User: The target is a DUF507 domain-containing protein from the Nitrospinae/Tectomicrobia group, and the binder is an 89-residue minibinder.

Target sequence: MRISREKINHLSNLIVKDLEDSEDVSFLGETTDVRINIVRAITNELTIDDDIDEEVRRVLSSYSSRLIEGTREWEILYVKHYEQEATRRGV

Starting binder: MDIIEALLEALRDSAPYILENVIGIERKDDDDDDDDDDDDEKLRSLRPASRRAKKFLRIAAKFMTFIKTPDPKKAIRIILRRLAEAFAQ

Modelled complex:
């Protein structure tokens, strides 16, 4: 995802609108505070993914210059290392 | 708990094993007892999907702290649907 902040804001707005449209839902507190905290929660989860992805790619590039992204070998190692890094970070 | 029950129901269409192995909520199946090393290989092959579901559930749980609704299952499904769509695109 290239521009994650704008997409995160858009996603938050869609969810808030869908909840408001259901009419069964009341927001606790001021709408601005609710939106800020929602954006923060989504941003935290997505930033962790990007950080793990970058670290895994760095590790894989140190293995061999001939390990080509998209190959079966690369995919197997990527998933394995992603799992290890995610576990190390507690996610 | 209505929120926990709604999360479990929203995940039923996705993968029953994710519900059982990742969340451990309400089912009390094999939740946190002594998972031995042999289960690690099964969980490792399932972990990418379960981590995405865990992330969506964390986000949904955060949303639920800011709303009040007589139908928390509906609210959770709305949230999870939008999250799933955002990551599919």
């Amino acid at each position: 995802m290239r521009i994650s902040r704008e997409k995160i804001n858009h996603l938050s707005n869609l969810i808030v609108k869908d909840l408001e449209d259901s009419e069964d839902v009341s927001f606790l507190g001021e709408t601005t505070d609710v939106r800020i905290n929602i954006v923060r929660a989504i941003t935290n989860e997505l930033t962790i993914d990007d950080d793990i992805d970058e670290e895994v790619r760095r590790v894989l590039s140190s293995y061999s210059s001939r390990l080509i992204e998209g190959t079966r070998e690369w995919e197997i190692l990527y998933v394995k290392h992603y799992e290890q890094e995610a576990t190390r970070r507690g996610v | 708990m209505d929120i926990i029950e709604a999360l479990l129901e929203a995940l039923r269409d996705s993968a029953p094993y994710i519900l059982e192995n990742v969340i451990g909520i309400e089912r009390k199946d094999d939740d946190d007892d002594d998972d031995d090393d042999d289960d690690d290989e099964k969980l490792r092959s399932l972990r990418p999907a379960s981590r995405r579901a865990k992330k969506f559930l964390r986000i949904a749980a955060k949303f639920m702290t800011f709303i009040k609704t007589p139908d928390p299952k509906k609210a959770i499904r709305i949230i999870l649907r939008r999250l799933a769509e955002a990551f599919a695109q």

What is the site like?

Expert: It is mostly helical. The target's L11, I15, I38 and I42 offer a hydrophobic surface, D18, E45 and D49 supply negative charge, and a short strand around S26 offers backbone hydrogen bonds. All structures and outcomes here come from comparing computed predictions, not from measurements.

User: The binder's R58 forms a salt bridge with target E45, while F66 touches target N37 and bonds to L28's backbone. If built, would R58Q with F66V beat the start?

Expert: Probably not; they'd be even. Q58 touches E45 without the salt bridge, and V66 keeps the backbone bond while meeting target V34 and I38. The start remains the working design.

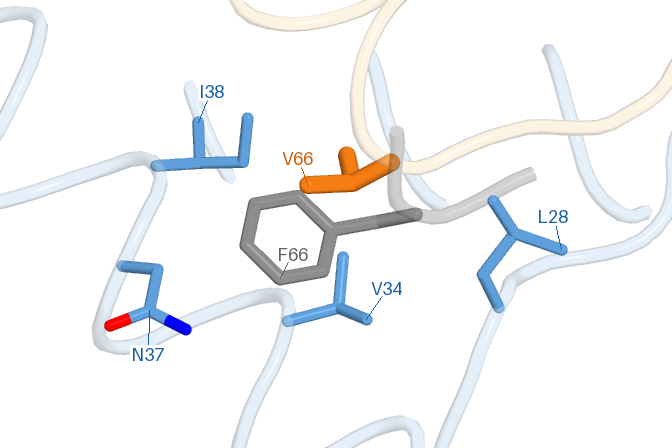
F66V beside target L28, V34, N37 and I38, with the old side chain gray, the new one orange and target residues blue. Only one of the repeated predictions is pictured each time, with dashes for its possible hydrogen bonds; some don't hold up in repeat predictions, and the text doesn't count them.

User: The binder's R47 pairs with target E83. Does R47V, with F66L beside target N37, bind more tightly?

Expert: No, predicted binding is essentially unchanged. V47 only grazes E83, and L66 keeps the old contacts and adds target V34. Neither that salt bridge nor the ring seems essential.

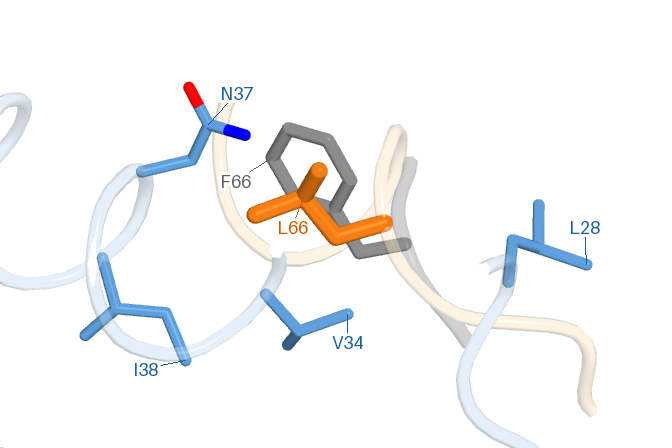
F66L with target L28, V34, N37 and I38.

User: The binder's P48 has no steady contact, while its strand residue I67 rests on target V25 and F27. Before I order P48D with I67H, does it hurt binding?

Expert: Yes, predicted binding suffers greatly, and the binder can no longer be placed reliably. Polar histidine may suit that hydrophobic patch poorly, though P48D could also be responsible.

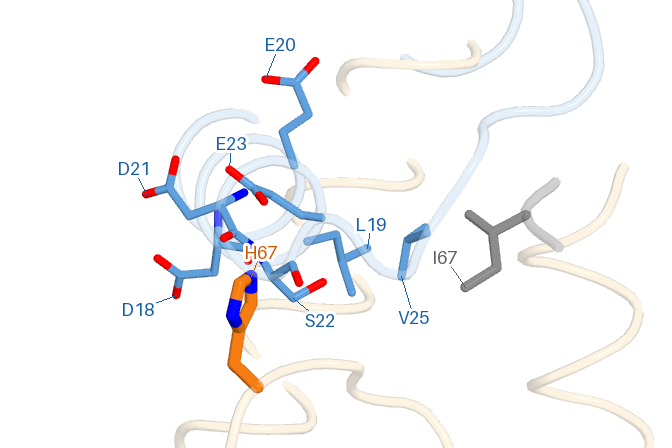
I67H laid onto the earlier pose, near target L19, S22 and V25.

User: The binder's R51 pairs with target E83, and K68 bonds to target S26 through the backbone. After R51Y and K68R, how well does it bind?

Expert: Probably about as well as before. Y51 lies against target Y78 and Y82, perhaps trading charge pairing for aromatic packing. R68 keeps the backbone bond, which needs no particular side chain.

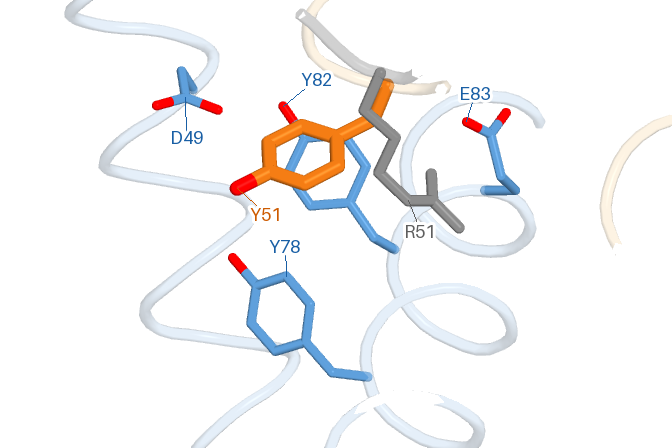
R51Y near target Y78, Y82 and E83, with the old binder laid onto the new pose.

User: The binder's K55, in helix 3, forms a salt bridge with target D49. Suppose someone swaps in K55V, plus F66L beside target N37. Is that an upgrade?

Expert: Yes, a predicted upgrade, and both changes enter the working design. V55 contacts target M1 and D49, and L66 adds target I38. The binder's R51 leaves target E83 for D49 and D53. Valine may add packing while freeing D49 for arginine. F66L's earlier neutral pairing points toward K55V, without isolating it.

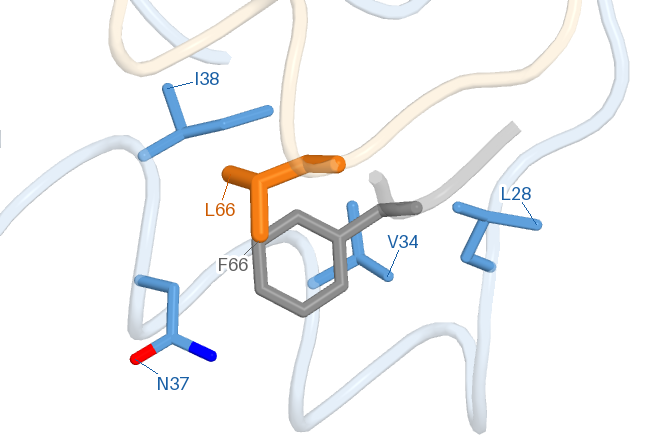
F66L among target L28, V34, N37 and I38.

User: The binder's A49 has no stable partner, while R58 pairs with target E45 and touches V91. Say whether A49N with R58S hurts or helps.

Expert: Neither, by the prediction. N49 stays unengaged and S58 still touches E45, again suggesting that this salt bridge is dispensable.

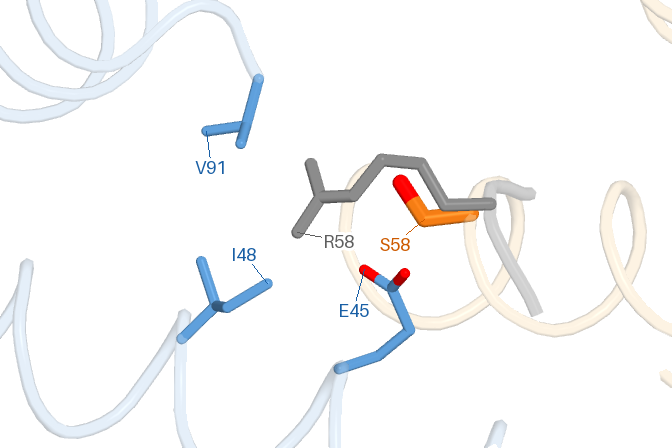
R58S with target E45, I48 and V91.

User: R58V replaces that same arginine, and I67M alters the residue lying on target V25 and F27. Would this pair beat the working design?

Expert: Probably not; they'd be level. V58 touches target E45, and M67 keeps both contacts and adds target L19. The binder's strand apparently accepts another hydrophobic side chain.

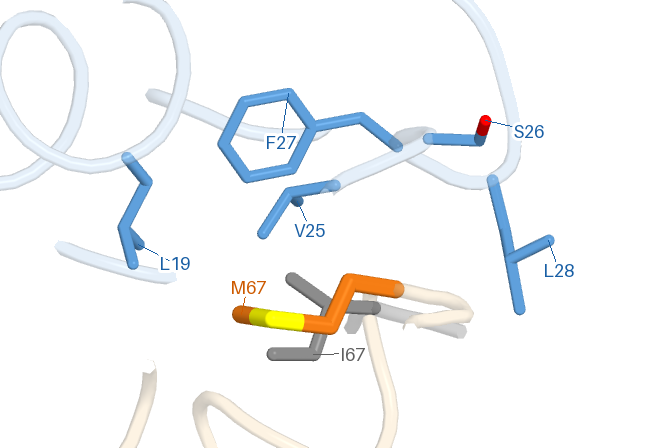
I67M near target L19, V25 and F27.

User: The binder's R52 touches target M1. In helix 4, R82 lies across target L14 and I15 and pairs with D18. Does R52K with R82P bind more tightly?

Expert: No; predicted binding is weaker. K52 retains M1, but P82 keeps only I15. Proline gives up the salt bridge and, lacking a backbone amide hydrogen, may disturb the helix.

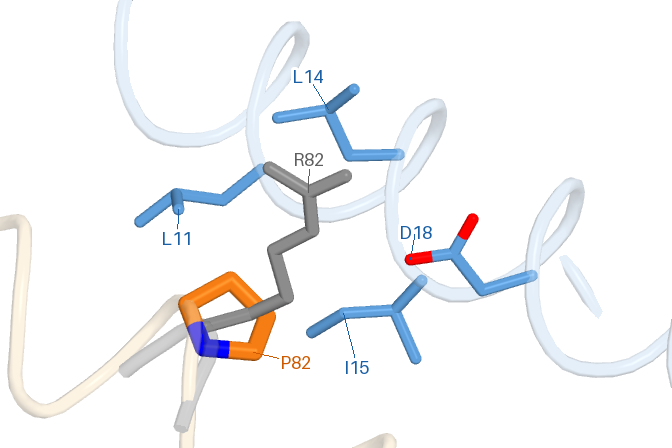
R82P with target L11, L14, I15 and D18.

User: The binder's R51 now pairs with target D49 and D53, hydrogen-bonds to Y78 and touches Y82. Does binding suffer with R51V plus R82G, opposite target D18?

Expert: Yes, it is predicted to suffer. V51 touches target Y78 and Y82 without polar bonds, and G82 only skims target L11 and I15. Both arginines' salt bridges disappear, so either loss could matter.

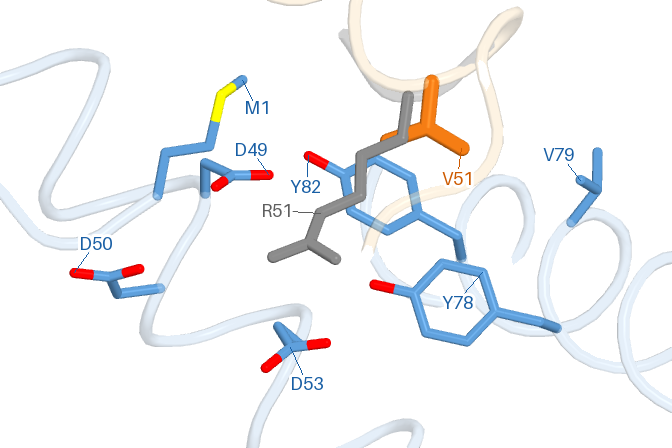
R51V near target D49, D53, Y78 and Y82.

User: The binder's L83 hardly reaches target L11. After L83Y, with R82H replacing the partner of target D18, how well does the design bind?

Expert: Probably far less well. H82 retains target L14 and I15 and hydrogen-bonds to D18, while Y83 remains marginal. The lost salt bridge may contribute, but the contacts don't explain so large a drop.

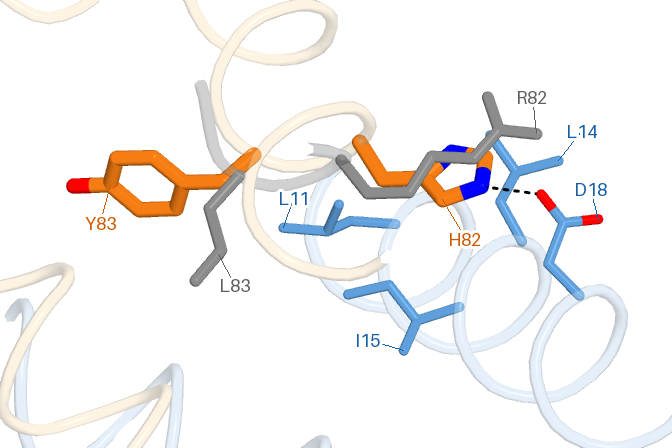
R82H and L83Y beside target L11, L14, I15 and D18.

User: The binder's L66 sits against target N37 and I38. Would L66M, with R58Q opposite target E45, be an upgrade?

Expert: No, more of a wash in the prediction. M66 reproduces leucine's contacts, probably because it is similarly sized and hydrophobic. Q58 only brushes target E45 and V91.

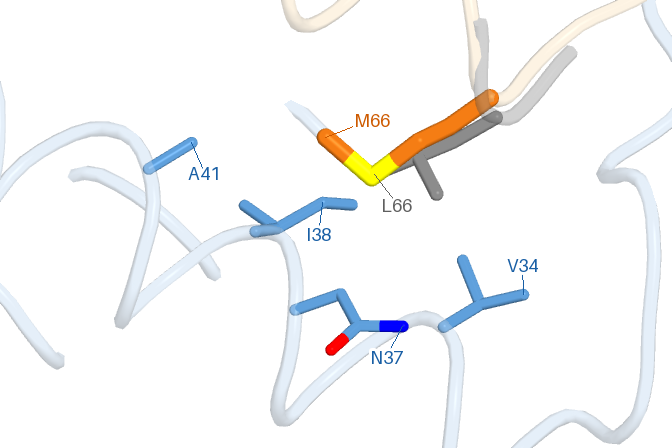
L66M with target V34, N37, I38 and A41.

User: The binder's F63 nestles against target I15, I38 and I42, and I78 against target D18 and L19. Does F63Y with I78K hurt or help?

Expert: It hurts predicted binding greatly. Y63 loses I42, and K78 exchanges its packing for a hydrogen bond to target S22. Both put polar groups on largely hydrophobic surface, where shedding water is probably costly.

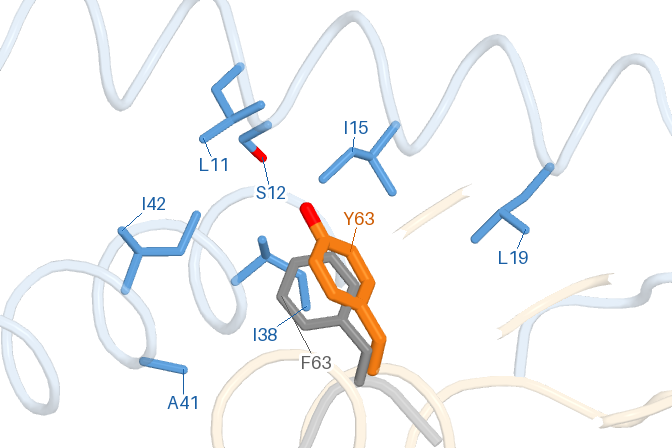
F63Y among target I15, I38 and I42.

User: F63I replaces that same ring, and P70K alters a binder loop residue touching target D24. If built, would this design beat the working design?

Expert: Most likely, yes, and both changes are carried forward. I63 contacts only target I38, and K70 scarcely meets D24. Elsewhere, the binder's L66 gains target V34, K68 gains packing with target L28, and D40 pairs with target R72. A smaller residue at 63 may let its neighbors settle closer, but neither change is tested alone.

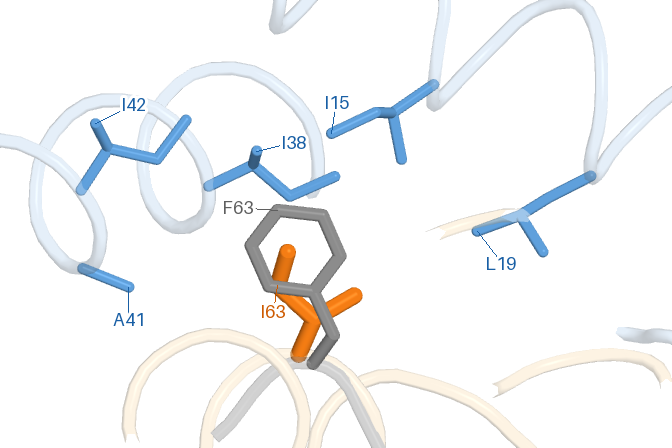
F63I near target I15, I38 and I42.

User: R51K alters the partner of target D49 and D53, and L83G removes a side chain grazing target L11. Is binding tighter?

Expert: No; it is predicted to be weaker. K51 keeps target D49, Y78 and Y82 but loses D53, perhaps because lysine cannot span both acids as arginine does. G83 still grazes L11 and may loosen helix 4.

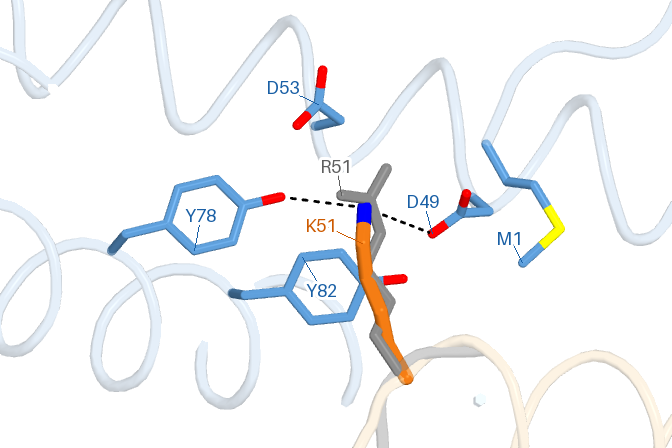
R51K with target D49, D53, Y78 and Y82.

User: The binder's I63 touches target I38, and L66 covers target V34, N37 and I38. Before I order I63Y with L66Y, does it hurt?

Expert: Yes, modelled binding suffers greatly. Y66 keeps the same partners, while Y63 adds target I15 and a hydrogen bond to S12, so these contacts don't explain the loss. Both designs with Y63 fare badly, suggesting that its bulk and hydroxyl fit poorly.

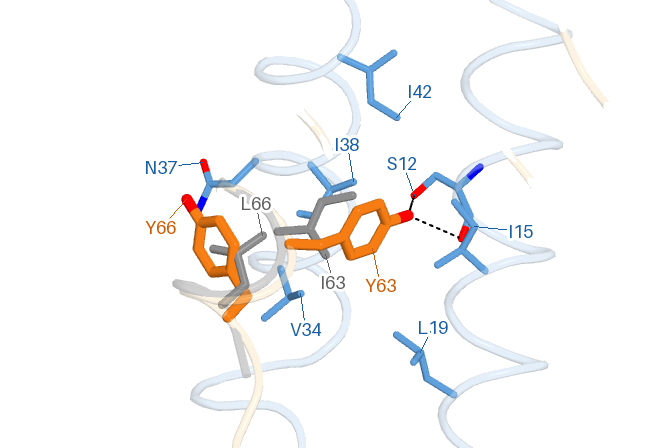
L66Y and I63Y near target S12, I15, V34, N37 and I38.

User: The binder's R47 now touches target V79, and V55 touches target M1 and D49. After R47V and V55Y, how well does it bind?

Expert: Probably less well. V47 adds target E75 and Y78. Y55 trades M1 for target L46, and the binder's R52 and F87 also lose M1. The larger ring may disrupt the packing around that methionine.

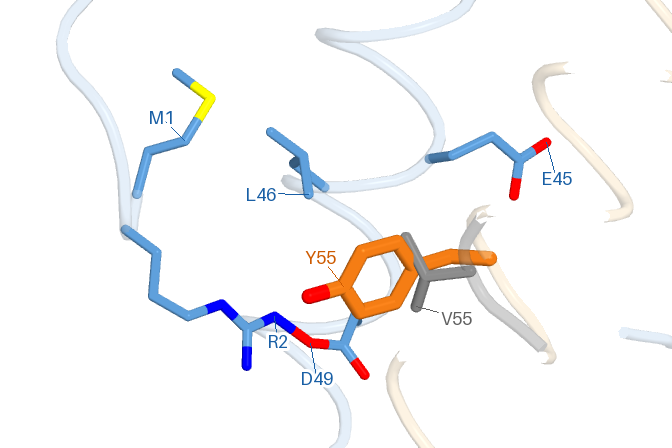
V55Y beside target M1, L46 and D49.

User: The binder's K54 pairs with target E83, and A86 rests on target L11. Would K54Y with A86F be an upgrade?

Expert: No, a predicted downgrade. Y54 loses the salt bridge and only brushes target V91. F86 adds target K7, but the binder's R52 and V55 lose target M1. Either lost charge or added bulk could be responsible.

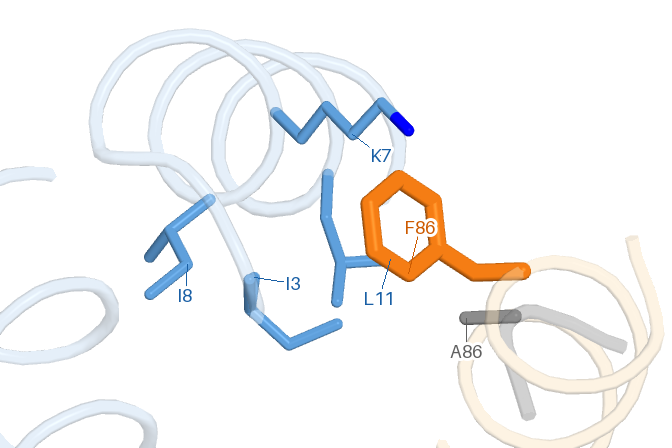
A86F with target I3, K7, I8 and L11.

User: The binder's T65 makes only glancing contact with target L28. Say whether T65A, with R47V beside target V79, hurts or helps.

Expert: Neither, as computed. V47 touches target Y78 and V79, and A65 stays peripheral. Since R47V is again tolerated, V55Y looks the likelier cause of the earlier loss.

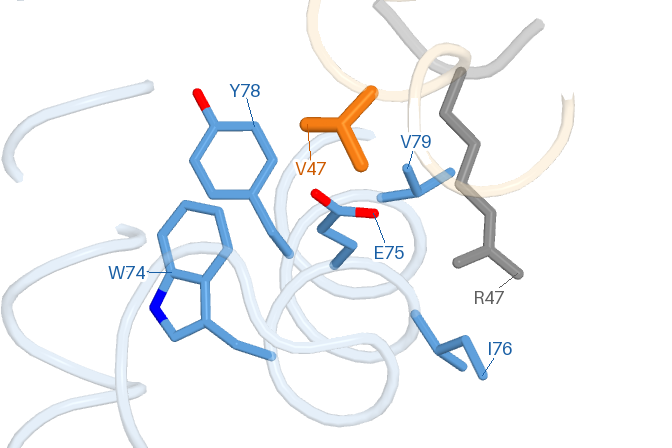
R47V near target E75, Y78 and V79.

User: The binder's I67 still lies on target V25 and F27, with L83 just reaching target L11. Would I67L with L83R beat the working design?

Expert: Probably not; it would fall far short. L67 makes the same contacts as the tolerated methionine, including target L19, while R83 has no steady partner. Every design changing L83 loses ground, so it may support the binder's own fold, though it is never changed alone.

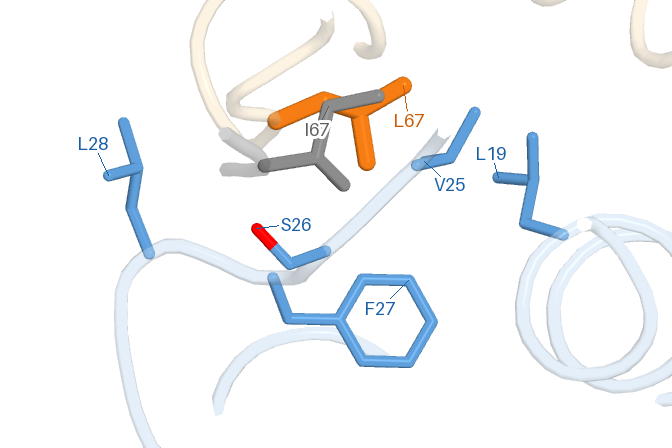
I67L beside target L19, V25 and F27.

User: Which design is best overall?

Expert: The one carrying K55V, F63I, F66L and P70K. It is predicted to bind far better than the start, with a confidently modelled interface.

Final binder: MDIIEALLEALRDSAPYILENVIGIERKDDDDDDDDDDDDEKLRSLRPASRRAKVFLRIAAKIMTLIKTKDPKKAIRIILRRLAEAFAQ

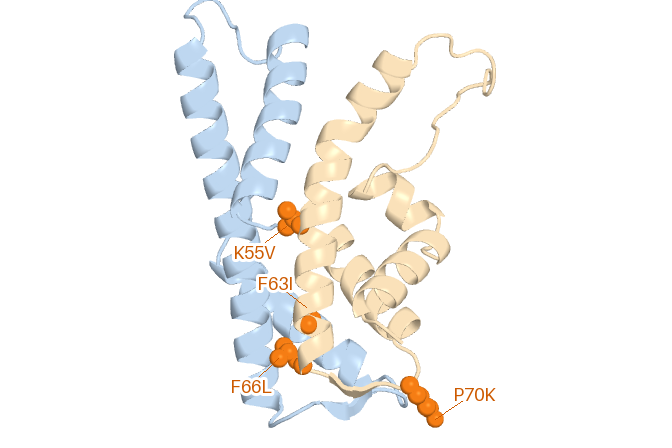
The final complex, with the target pale blue, the binder pale orange and side chains that differ from the start as orange spheres.

User: What does this target want from a binder?

Expert: The predictions favor modest hydrophobic side chains along helix 3: V55 by target M1, I63 on target I38, and L66 over target V34 and I38. On the binder's strand, they favor isoleucine or methionine at 67 against target V25 and F27, flanked by backbone bonds to target S26 and L28.

They also favor arginine at binder position 51, spanning target D49 and D53, and at 82, reaching across target L14 and I15 to D18. The binder's I78, L83 and A86 seem worth keeping, while 47, 58 and 65 tolerate the substitutions tried.

Because the changes come in pairs, individual blame is inferred. Still, the predictions argue against tyrosine at binder positions 55 or 63, polar residues at 67 or 78, and glycine or proline at 82 or glycine at 83.